Mutations in a nanobody designed against VapC

The target is the bacterial tRNA(fMet)-specific endonuclease VapC.

Target sequence: MQRYLLDTNAIIYLIGGRLAGPLPAGRYSFSVISEIELLSFPGLSAEDDQKITELLALLDRVELTQAVRFEAITLRKQKRFKLPDAIIAASAINRNATLFTNDQAFYVTSGLTVQPLKLISPS

Starting nanobody, numbered sequentially along the chain: QVQLQESGGGLVQAGGSLRLSCAASGTLSGILQRGWYRQAPGKEREFVAAIYGGGIISYADSVKGRFTISRDNAKNTVYLQMNSLKPEDTAVYYCAVAFVRRGSGEIAAYWGQGTQVTVSS

Modelled complex:
């Protein structure tokens, strides 16, 4: 079964109705870093909090384990990643998951398979 | 297993209207996206309209204002009302659904077989 990991923006796009194509079938995960970013957003409405919480409860959380930390350290030595991005990439590698992201920072990362999200044009 | 059945396609003159239906077998829960896509000969499949799990509706720019997506959850059916049809709307229209399987982190995605819409000038 294909494994995917959603970056923070991918989760935002899914909840916000920005994805043009349906998500492919597979096993979906997210980094604990994305959970923190989403649920700590200033001014988050109770409705949006509930949407995020319900979605994440259905998916696999990748914790910041020793294995994920070691991989994130390796990634930061090899290229200049922002710390959250390094943890997200390390989480995808740890899960043998394809990372759904439109952030070009991930695209030339050794050991990481990346797939872009097709988005609906802003209206 | 979920099966999707589109209906309502056909031949219509430019300026006319059609209503597409997509009925799903069985009960769906955990719906993330359901909507309509189309593919004209020699082109890639493109997004038309979708309803997302929280009720947000999105349209492709090319159909905004002319097409309306709606749902009847009791019937597990999504509709596409297509008004002011143009020859460039000619395509096979597919419905698709993505949902989370009960009791797992697995997302399932299903596509219908498609229904032909032909708009004559």
């Amino acid at each position: 079964m294909q494994r995917y990991l959603l970056d923070t923006n991918a989760i935002i796009y899914l909840i916000g109705g920005r994805l043009a194509g349906p998500l492919p079938a597979g096993r979906y995960s997210f980094s604990v870093i994305s959970e923190i970013e989403l649920l700590s957003f200033p001014g988050l409405s109770a409705e949006d909090d509930q949407k995020i919480t319900e979605l994440l409860a259905l998916l696999d959380r990748v914790e910041l384990t020793q294995a994920v930390r070691f991989e994130a350290i390796t990634l930061r030595k090899q290229k200049r990643f922002k710390l959250p991005d390094a943890i997200i990439a390390a989480s995808a590698i740890n899960r043998n998951a394809t990372l759904f992201t439109n952030d070009q920072a991930f695209y030339v990362t050794s050991g990481l398979t990346v797939q872009p999200l097709k988005l609906i044009s802003p209206s | 297993q979920v099966q999707l059945q589109e209906s309502g396609g056909g031949l219509v003159q430019a300026g006319g209207s059609l209503r597409l239906s997509c009925a799903a077998s069985g009960t769906l829960s955990g719906i993330l996206q359901r909507g309509w896509y189309r593919q004209a000969p020699g082109k890639e499949r493109e997004f038309v309209a979708a309803i997302y799990g929280g009720g947000i509706i999105s349209y492709a720019d090319s159909v905004k204002g002319r097409f309306t997506i709606s749902r009847d959850n009791a019937k597990n059916t999504v509709y596409l009302q297509m008004n002011s049809l143009k020859p460039e709307d000619t395509a096979v229209y597919y419905c698709a659904v993505a949902f989370v399987r009960r009791g797992s982190g697995e997302i399932a995605a299903y596509w219908g077989q498609g229904t032909q819409v032909t708009v004559s000038s």

All structures and changes in binding described here are computed predictions, not laboratory measurements.

Round 1. The predicted verdict on Gly105Lys/Ala108Leu in the binder is that binding holds about steady. In CDR3, Gly105 shares a backbone hydrogen bond with target Tyr28. Lysine instead bonds to the backbone of target Ala57 and Leu59 and lies against Leu58, Leu59 and Asp60, while binder residue 108 only grazes target Ala25 either way. The exchange appears even, and the starting design is retained.

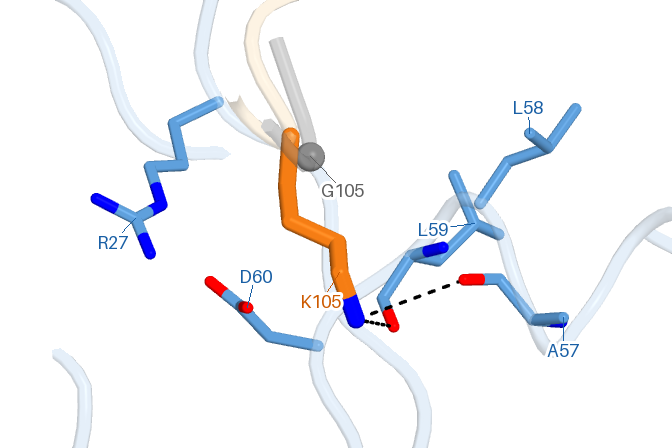
Gly105Lys near target Arg27 and Ala57 to Asp60, with the old side chain gray, the new one orange and target residues blue. Only one of the repeated predictions is pictured each time, with dashes for its possible hydrogen bonds; the text counts only contacts that most of the models share.

Round 2. The call for Ala109Arg is that predicted binding falls sharply. Ala109, in CDR3, rests against target Ala25. Arginine is much longer and positively charged, but this variant cannot be placed reliably on the target, so no new contacts explain the loss. The starting design stays.

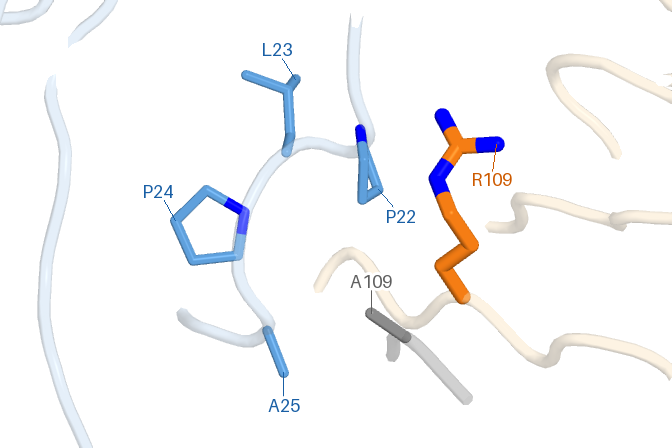
Ala109Arg beside target Pro22, Leu23, Pro24 and Ala25.

Round 3. Introducing Leu32Val/Val100Leu into the best design so far greatly loosens its modelled grip. Leu32 in CDR1 brushes target Leu14, Leu23 and Leu55, and Val100 in CDR3 sits against target Leu58. The variant yields no dependable complex and is discarded. Both mutations preserve hydrophobicity, which suggests that size or branching matters at one or both sites.

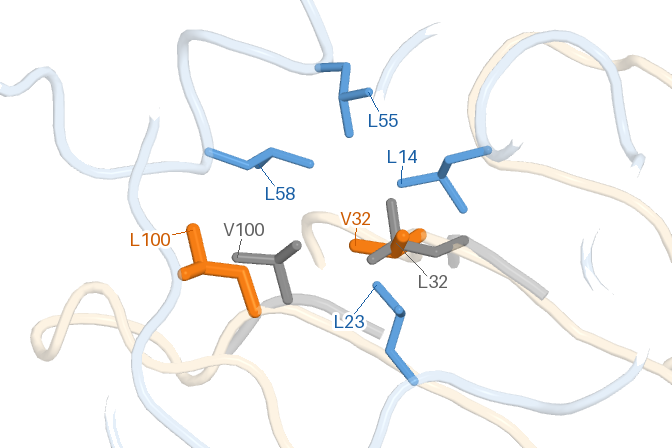
Leu32Val and Val100Leu with target Leu14, Leu23, Leu55 and Leu58.

Round 4. Gln33Asn/Ala108Leu, compared with the best design so far, is predicted to reduce affinity severely. Gln33 in CDR1 contacts target Leu14 and Pro22 and hydrogen-bonds to the backbone of Gly21 and Leu23. Asparagine, one carbon shorter, may not reach that loop. Ala108Leu was tolerated in round 1, but neither mutation is tested alone, and the rejected variant's placement is uncertain.

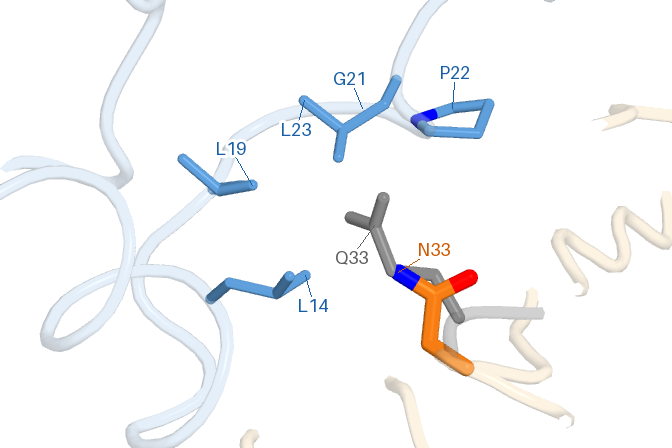
Gln33Asn with target Leu14, Gly21, Pro22 and Leu23.

Round 5. The Tyr52His/Ala96Gly variant is expected to engage the target far less strongly than the best design so far. Tyr52 in CDR2 covers target Gly17 and bonds to the Leu19 backbone, while binder Ala96 skims target Pro22. Histidine has less reach, and glycine could loosen the base of CDR3, but without a trustworthy complex both explanations are conjecture. Neither mutation is kept.

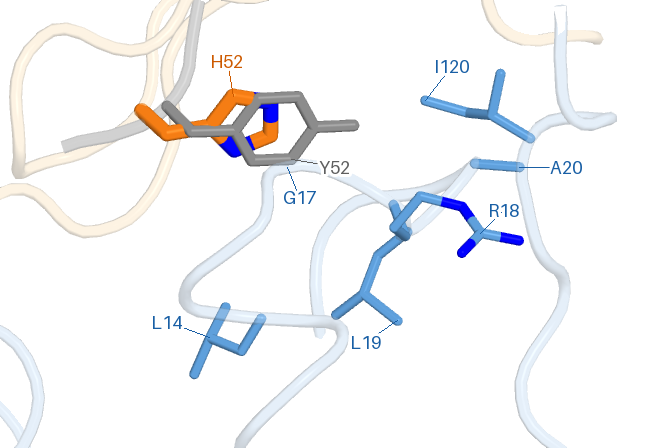
Tyr52His with target Leu14, Gly17 to Ala20, and Ile120.

Round 6. The Gly30Asn variant is kept, as it is predicted to bind far better. Gly30 in CDR1 has no stable target contact, whereas asparagine reaches Leu58 on a target helix. Elsewhere, binder Leu32 settles against target Leu14, binder Tyr37 bonds to the target Gly21 backbone, and binder Ala96 meets target Pro22. Replacing a flexible glycine may steady CDR1 and seat the whole binder more closely.

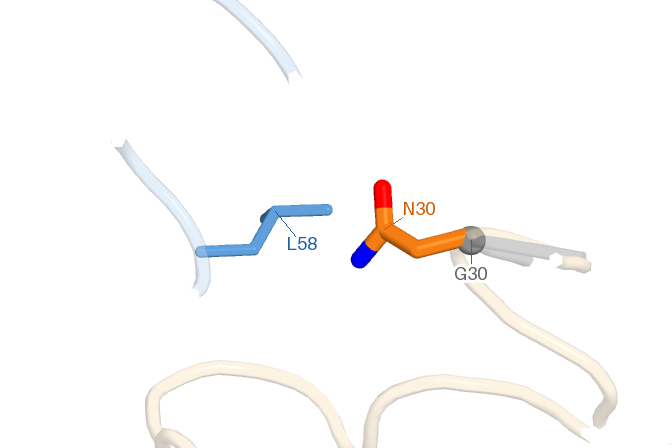
Gly30Asn beside target Leu58.

Round 7. For Ser58Gly/Ala109Met, the computed verdict is much weaker binding than that of the Gly30Asn design, which is retained. Binder Ser58, in CDR2, bonds to the target Gly17 backbone, and binder Ala109 now rests on target Pro24 and Ala25. Losing the serine hydroxyl plausibly costs that bond, although the variant has no reliable bound structure and the two effects cannot be separated.

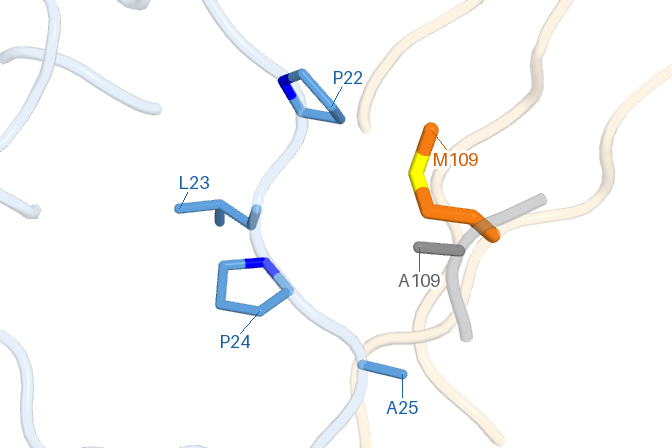
Ala109Met beside target Pro22 to Ala25.

Round 8. The call on Tyr52Asn is that predicted binding goes down. Asparagine bonds to the backbone of target Ile15, but gives up tyrosine's contact with Gly17 and its bond to Leu19. Binder Leu32 and Gln33 also lose their packing against target Leu14 and Pro22, respectively, and binder Tyr37 loses its bond to target Ala20. A small polar group seems a poor substitute for the ring and its hydroxyl, so tyrosine stays.

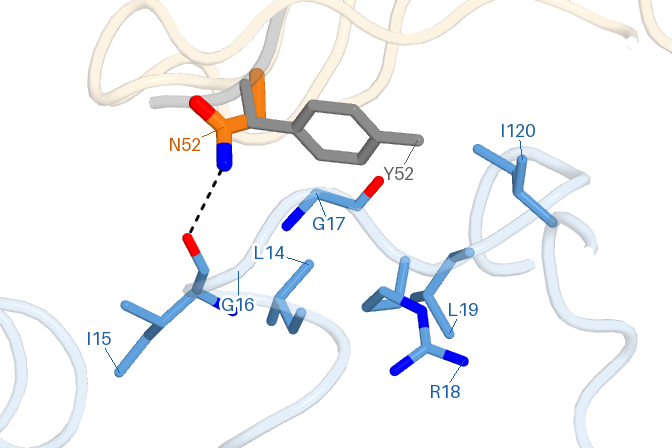
Tyr52Asn with target Leu14 to Leu19 and Ile120.

Round 9. Adding Ala98Val/Glu106Trp to the best design so far weakens its predicted hold considerably. In CDR3, Val98 firms up a marginal contact with target Pro22, and Trp106 extends glutamate's contact with target Met1 to Gly26 and Arg27. Binder Gly105 gains a backbone bond to target Leu58. However, framework Tyr37 loses its bonds to target Ala20 and Gly21, and binder Ala109 leaves target Pro24. The local gains may come at the expense of overall fit, and the pair is dropped.

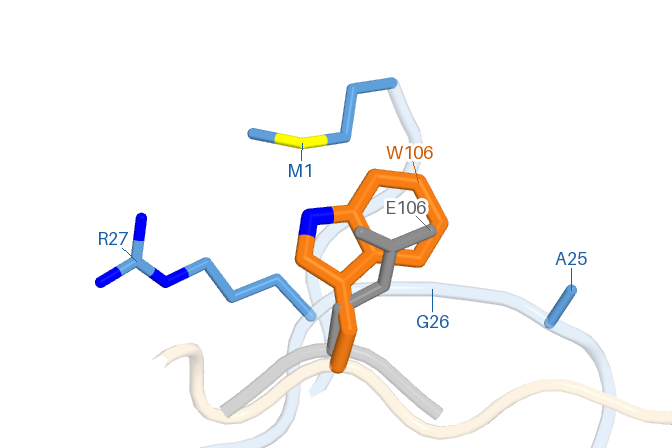
Glu106Trp with target Met1, Ala25, Gly26 and Arg27.

Round 10. Relative to the best design so far, Ala98Trp/Ala108Ile is predicted to lower affinity steeply. Both CDR3 alanines make only glancing contact, Ala98 with target Pro22 and Leu23, and Ala108 with target Ala25. There may be too little room for so much added bulk, though no credible complex is available to show a clash. The pair is set aside.

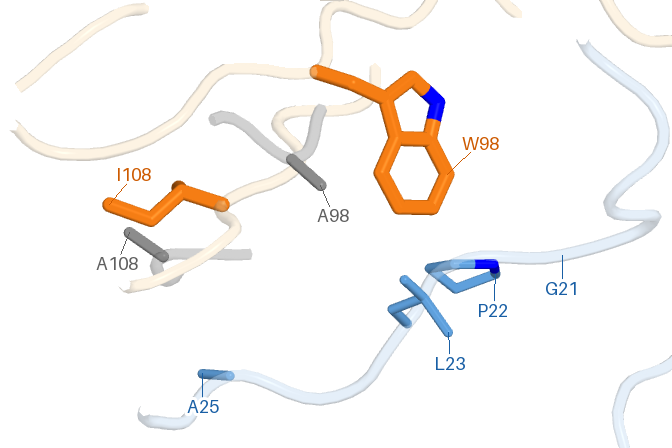
Ala98Trp and Ala108Ile with target Gly21, Pro22, Leu23 and Ala25.

Round 11. In the model, the Tyr59Leu/Gly105Glu variant engages the target much less strongly than the best design so far. Glu105 keeps the backbone bond to target Tyr28, forms a salt bridge with Arg27 and lies against Leu59 and Asp60. In CDR2, binder residue 59 loses its faint contact with target Ile120. The binder Tyr37 and Ala109 contacts lost in round 9 disappear again. The charge pair evidently does not compensate, and neither mutation is kept.

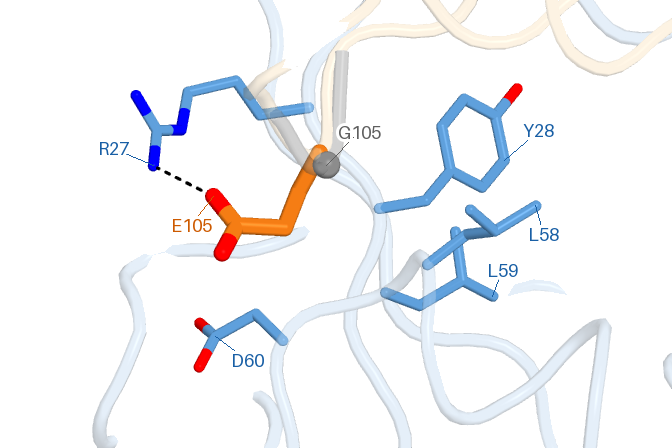
Gly105Glu with target Arg27, Tyr28 and Leu58 to Asp60.

Round 12. The Asn30Tyr/Val100Trp variant is dropped, with far worse predicted binding. Binder Asn30 and Val100 both lean on target Leu58, from CDR1 and CDR3 respectively. Two aromatic rings might crowd that shared spot, but the variant's position on the target is too uncertain to confirm this.

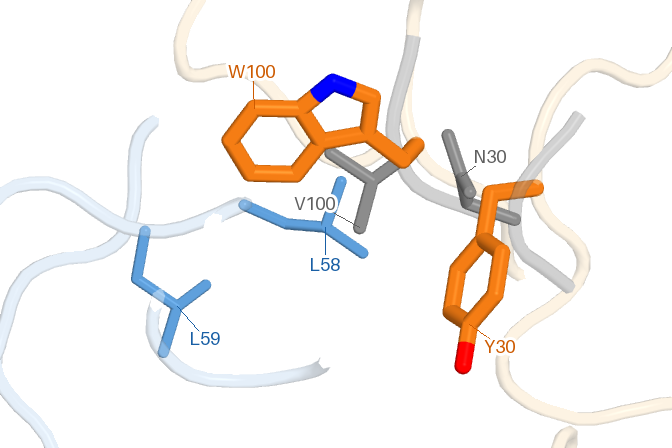
Asn30Tyr and Val100Trp beside target Leu58 and Leu59.

Round 13. The verdict on Asn30Tyr/Gln33Met is a large loss of predicted binding. Tyr30 keeps the contact with target Leu58 and adds a hydrogen bond to Glu54. Met33 only grazes target Pro22, where glutamine fits closely and bonds to the Leu23 backbone. Binder Leu32 also leaves target Leu14, and binder Ala109 leaves target Pro24 and Ala25. As in round 4, glutamine's long polar side chain may matter, though its role is not isolated. The pair is rejected.

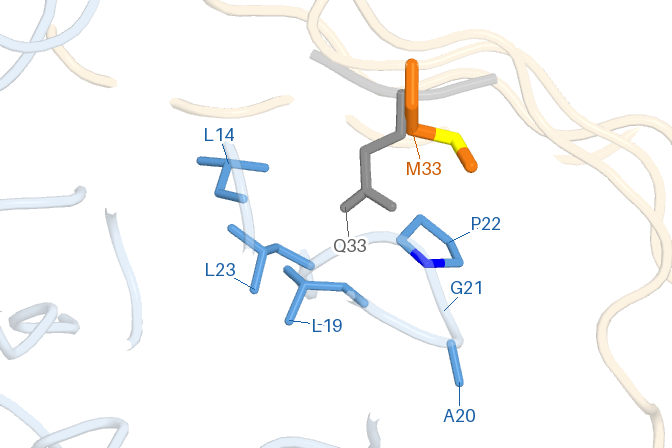
Gln33Met with target Leu14 and Leu19 to Leu23.

Round 14. For Ala98Ser/Ser104Pro, the call is that predicted binding rises, and both mutations are carried forward. Ser98, like alanine, hardly meets target Pro22 and Leu23. Where Ser104 skims target Arg27 and Leu58, Pro104 bonds through its backbone to Arg27 and rests on Asp60, and binder Gly105 gains a backbone bond to target Leu58. Proline may hold CDR3 in a suitable shape, although Ser98 could contribute. The gain comes despite binder Gln33 and Ala96 leaving target Pro22, and binder Tyr37 losing its bond to target Gly21.

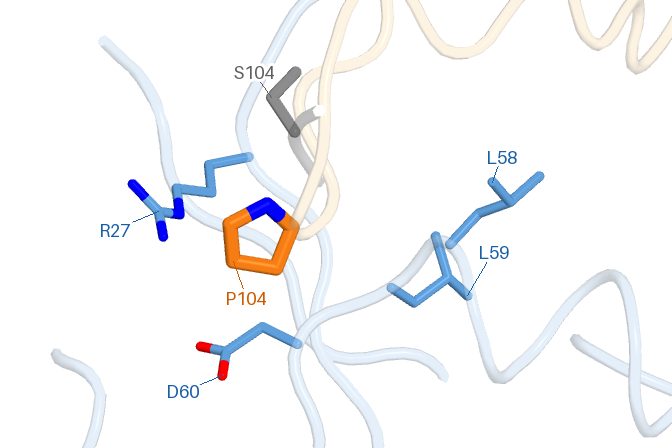
Ser104Pro with target Arg27, Leu58, Leu59 and Asp60.

Round 15. Placing Glu106Thr/Ala109Pro in the best design so far greatly loosens its computed grip. Thr106 still contacts target Met1, while Pro109 trades target Pro24 for Pro22 and Ala25. Binder Gln33 regains target Pro22, but both it and binder Tyr37 lose bonds to the target Ala20 backbone, and binder Pro104 leaves target Asp60. A second proline may distort CDR3, though threonine could share the blame. Neither is kept.

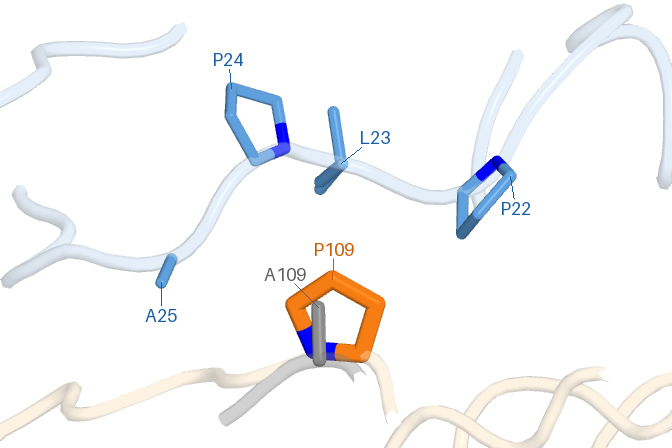
Ala109Pro beside target Pro22 to Ala25.

Round 16. Gly54Trp/Ala109Arg, compared with the best design so far, is predicted to enhance affinity and is adopted. Gly54 in CDR2 scarcely reaches target Lys51, whereas tryptophan spreads across Leu14, Ile15 and Lys51 and bonds to the Ile15 backbone. Arg109 keeps the contact with target Pro24, lies along Pro22 and bonds to its backbone. Binder Tyr52 takes over from Leu32 against target Leu14, and binder Ala96 returns to target Pro22, while binder Gln33 and Tyr37 lose their bonds to target Ala20. Since Ala109Arg alone fares badly in round 2, its effect probably depends on Trp54 or on the mutations adopted in between.

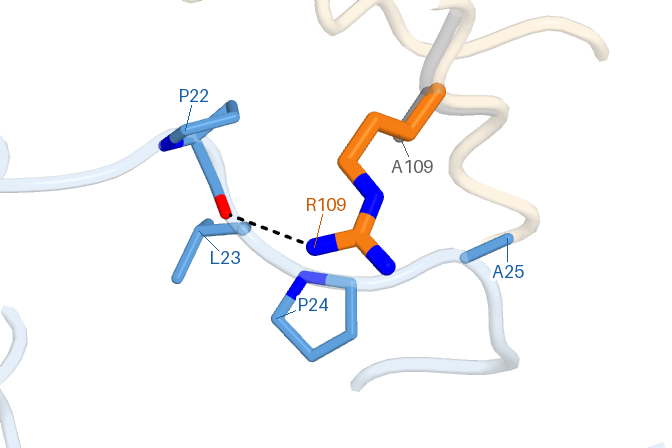
Ala109Arg with target Pro22, Leu23, Pro24 and Ala25.

Round 17. The Pro104Tyr/Ile107Trp variant is expected to engage the target far less strongly than the best design so far. Tyr104 keeps the backbone bond to target Arg27 but loses proline's packing against Arg27 and Asp60. Trp107 preserves isoleucine's backbone bond to target Gly26 and contact with Tyr28, and also reaches Leu14 and Leu23. Binder Tyr52, however, loses its bond to target Leu19. Lost rigidity or added bulk may shift the binder, and the pair is discarded.

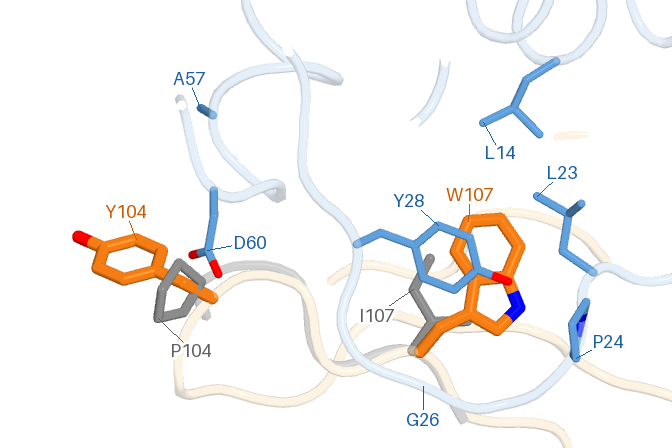
Pro104Tyr and Ile107Trp with target Leu14, Leu23, Gly26, Tyr28 and Asp60.

The best design overall comes from round 16 and carries Gly30Asn/Gly54Trp/Ala98Ser/Ser104Pro/Ala109Arg. It is predicted to bind far better than the starting nanobody, and its interface is modelled with confidence.

Final sequence: QVQLQESGGGLVQAGGSLRLSCAASGTLSNILQRGWYRQAPGKEREFVAAIYGWGIISYADSVKGRFTISRDNAKNTVYLQMNSLKPEDTAVYYCAVSFVRRGPGEIARYWGQGTQVTVSS

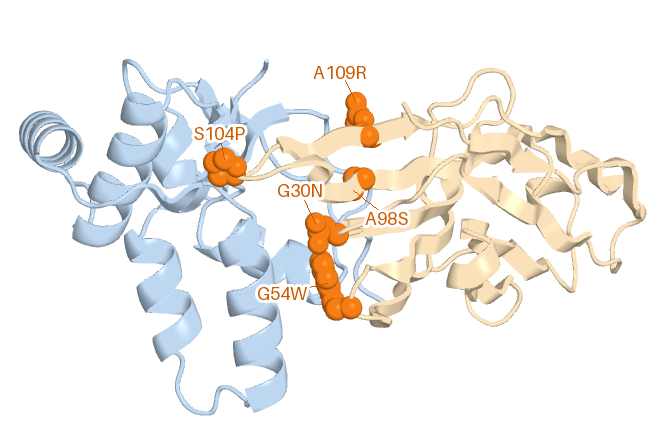
The final complex, with the target pale blue, the binder pale orange and side chains that differ from the start as orange spheres.

The predictions favor a binder that combines close packing with hydrogen bonds to the target's exposed backbone. Along the target loop from Gly17 to Ala25, this means aromatic side chains at binder positions 37, 47, 52 and 111 and a small hydroxyl at 58. Against the target helices, the favored design places Asn30 and Val100 on target Leu58, and the broad ring of Trp54 on target Leu14, Ile15 and Lys51. Beside the target strand from Gly26 to Tyr28, it uses a rigid Pro104, with Gly105 and the branched, hydrophobic Ile107 pairing backbone to backbone. Only Asn30 is shown to help by itself; Ser98 with Pro104, and Trp54 with Arg109, are supported as pairs.

The predictions argue against shortening binder Tyr52 and, on the weaker evidence of paired mutations, against replacing Gln33 or Ser58, enlarging Val100, or putting tryptophan at 98, 106 or 107. Binder position 109 is sensitive to context, accepting arginine only alongside other changes. Extra local contacts, even a salt bridge, do not ensure better predicted binding, so each is best judged with its effect on the rest of the interface.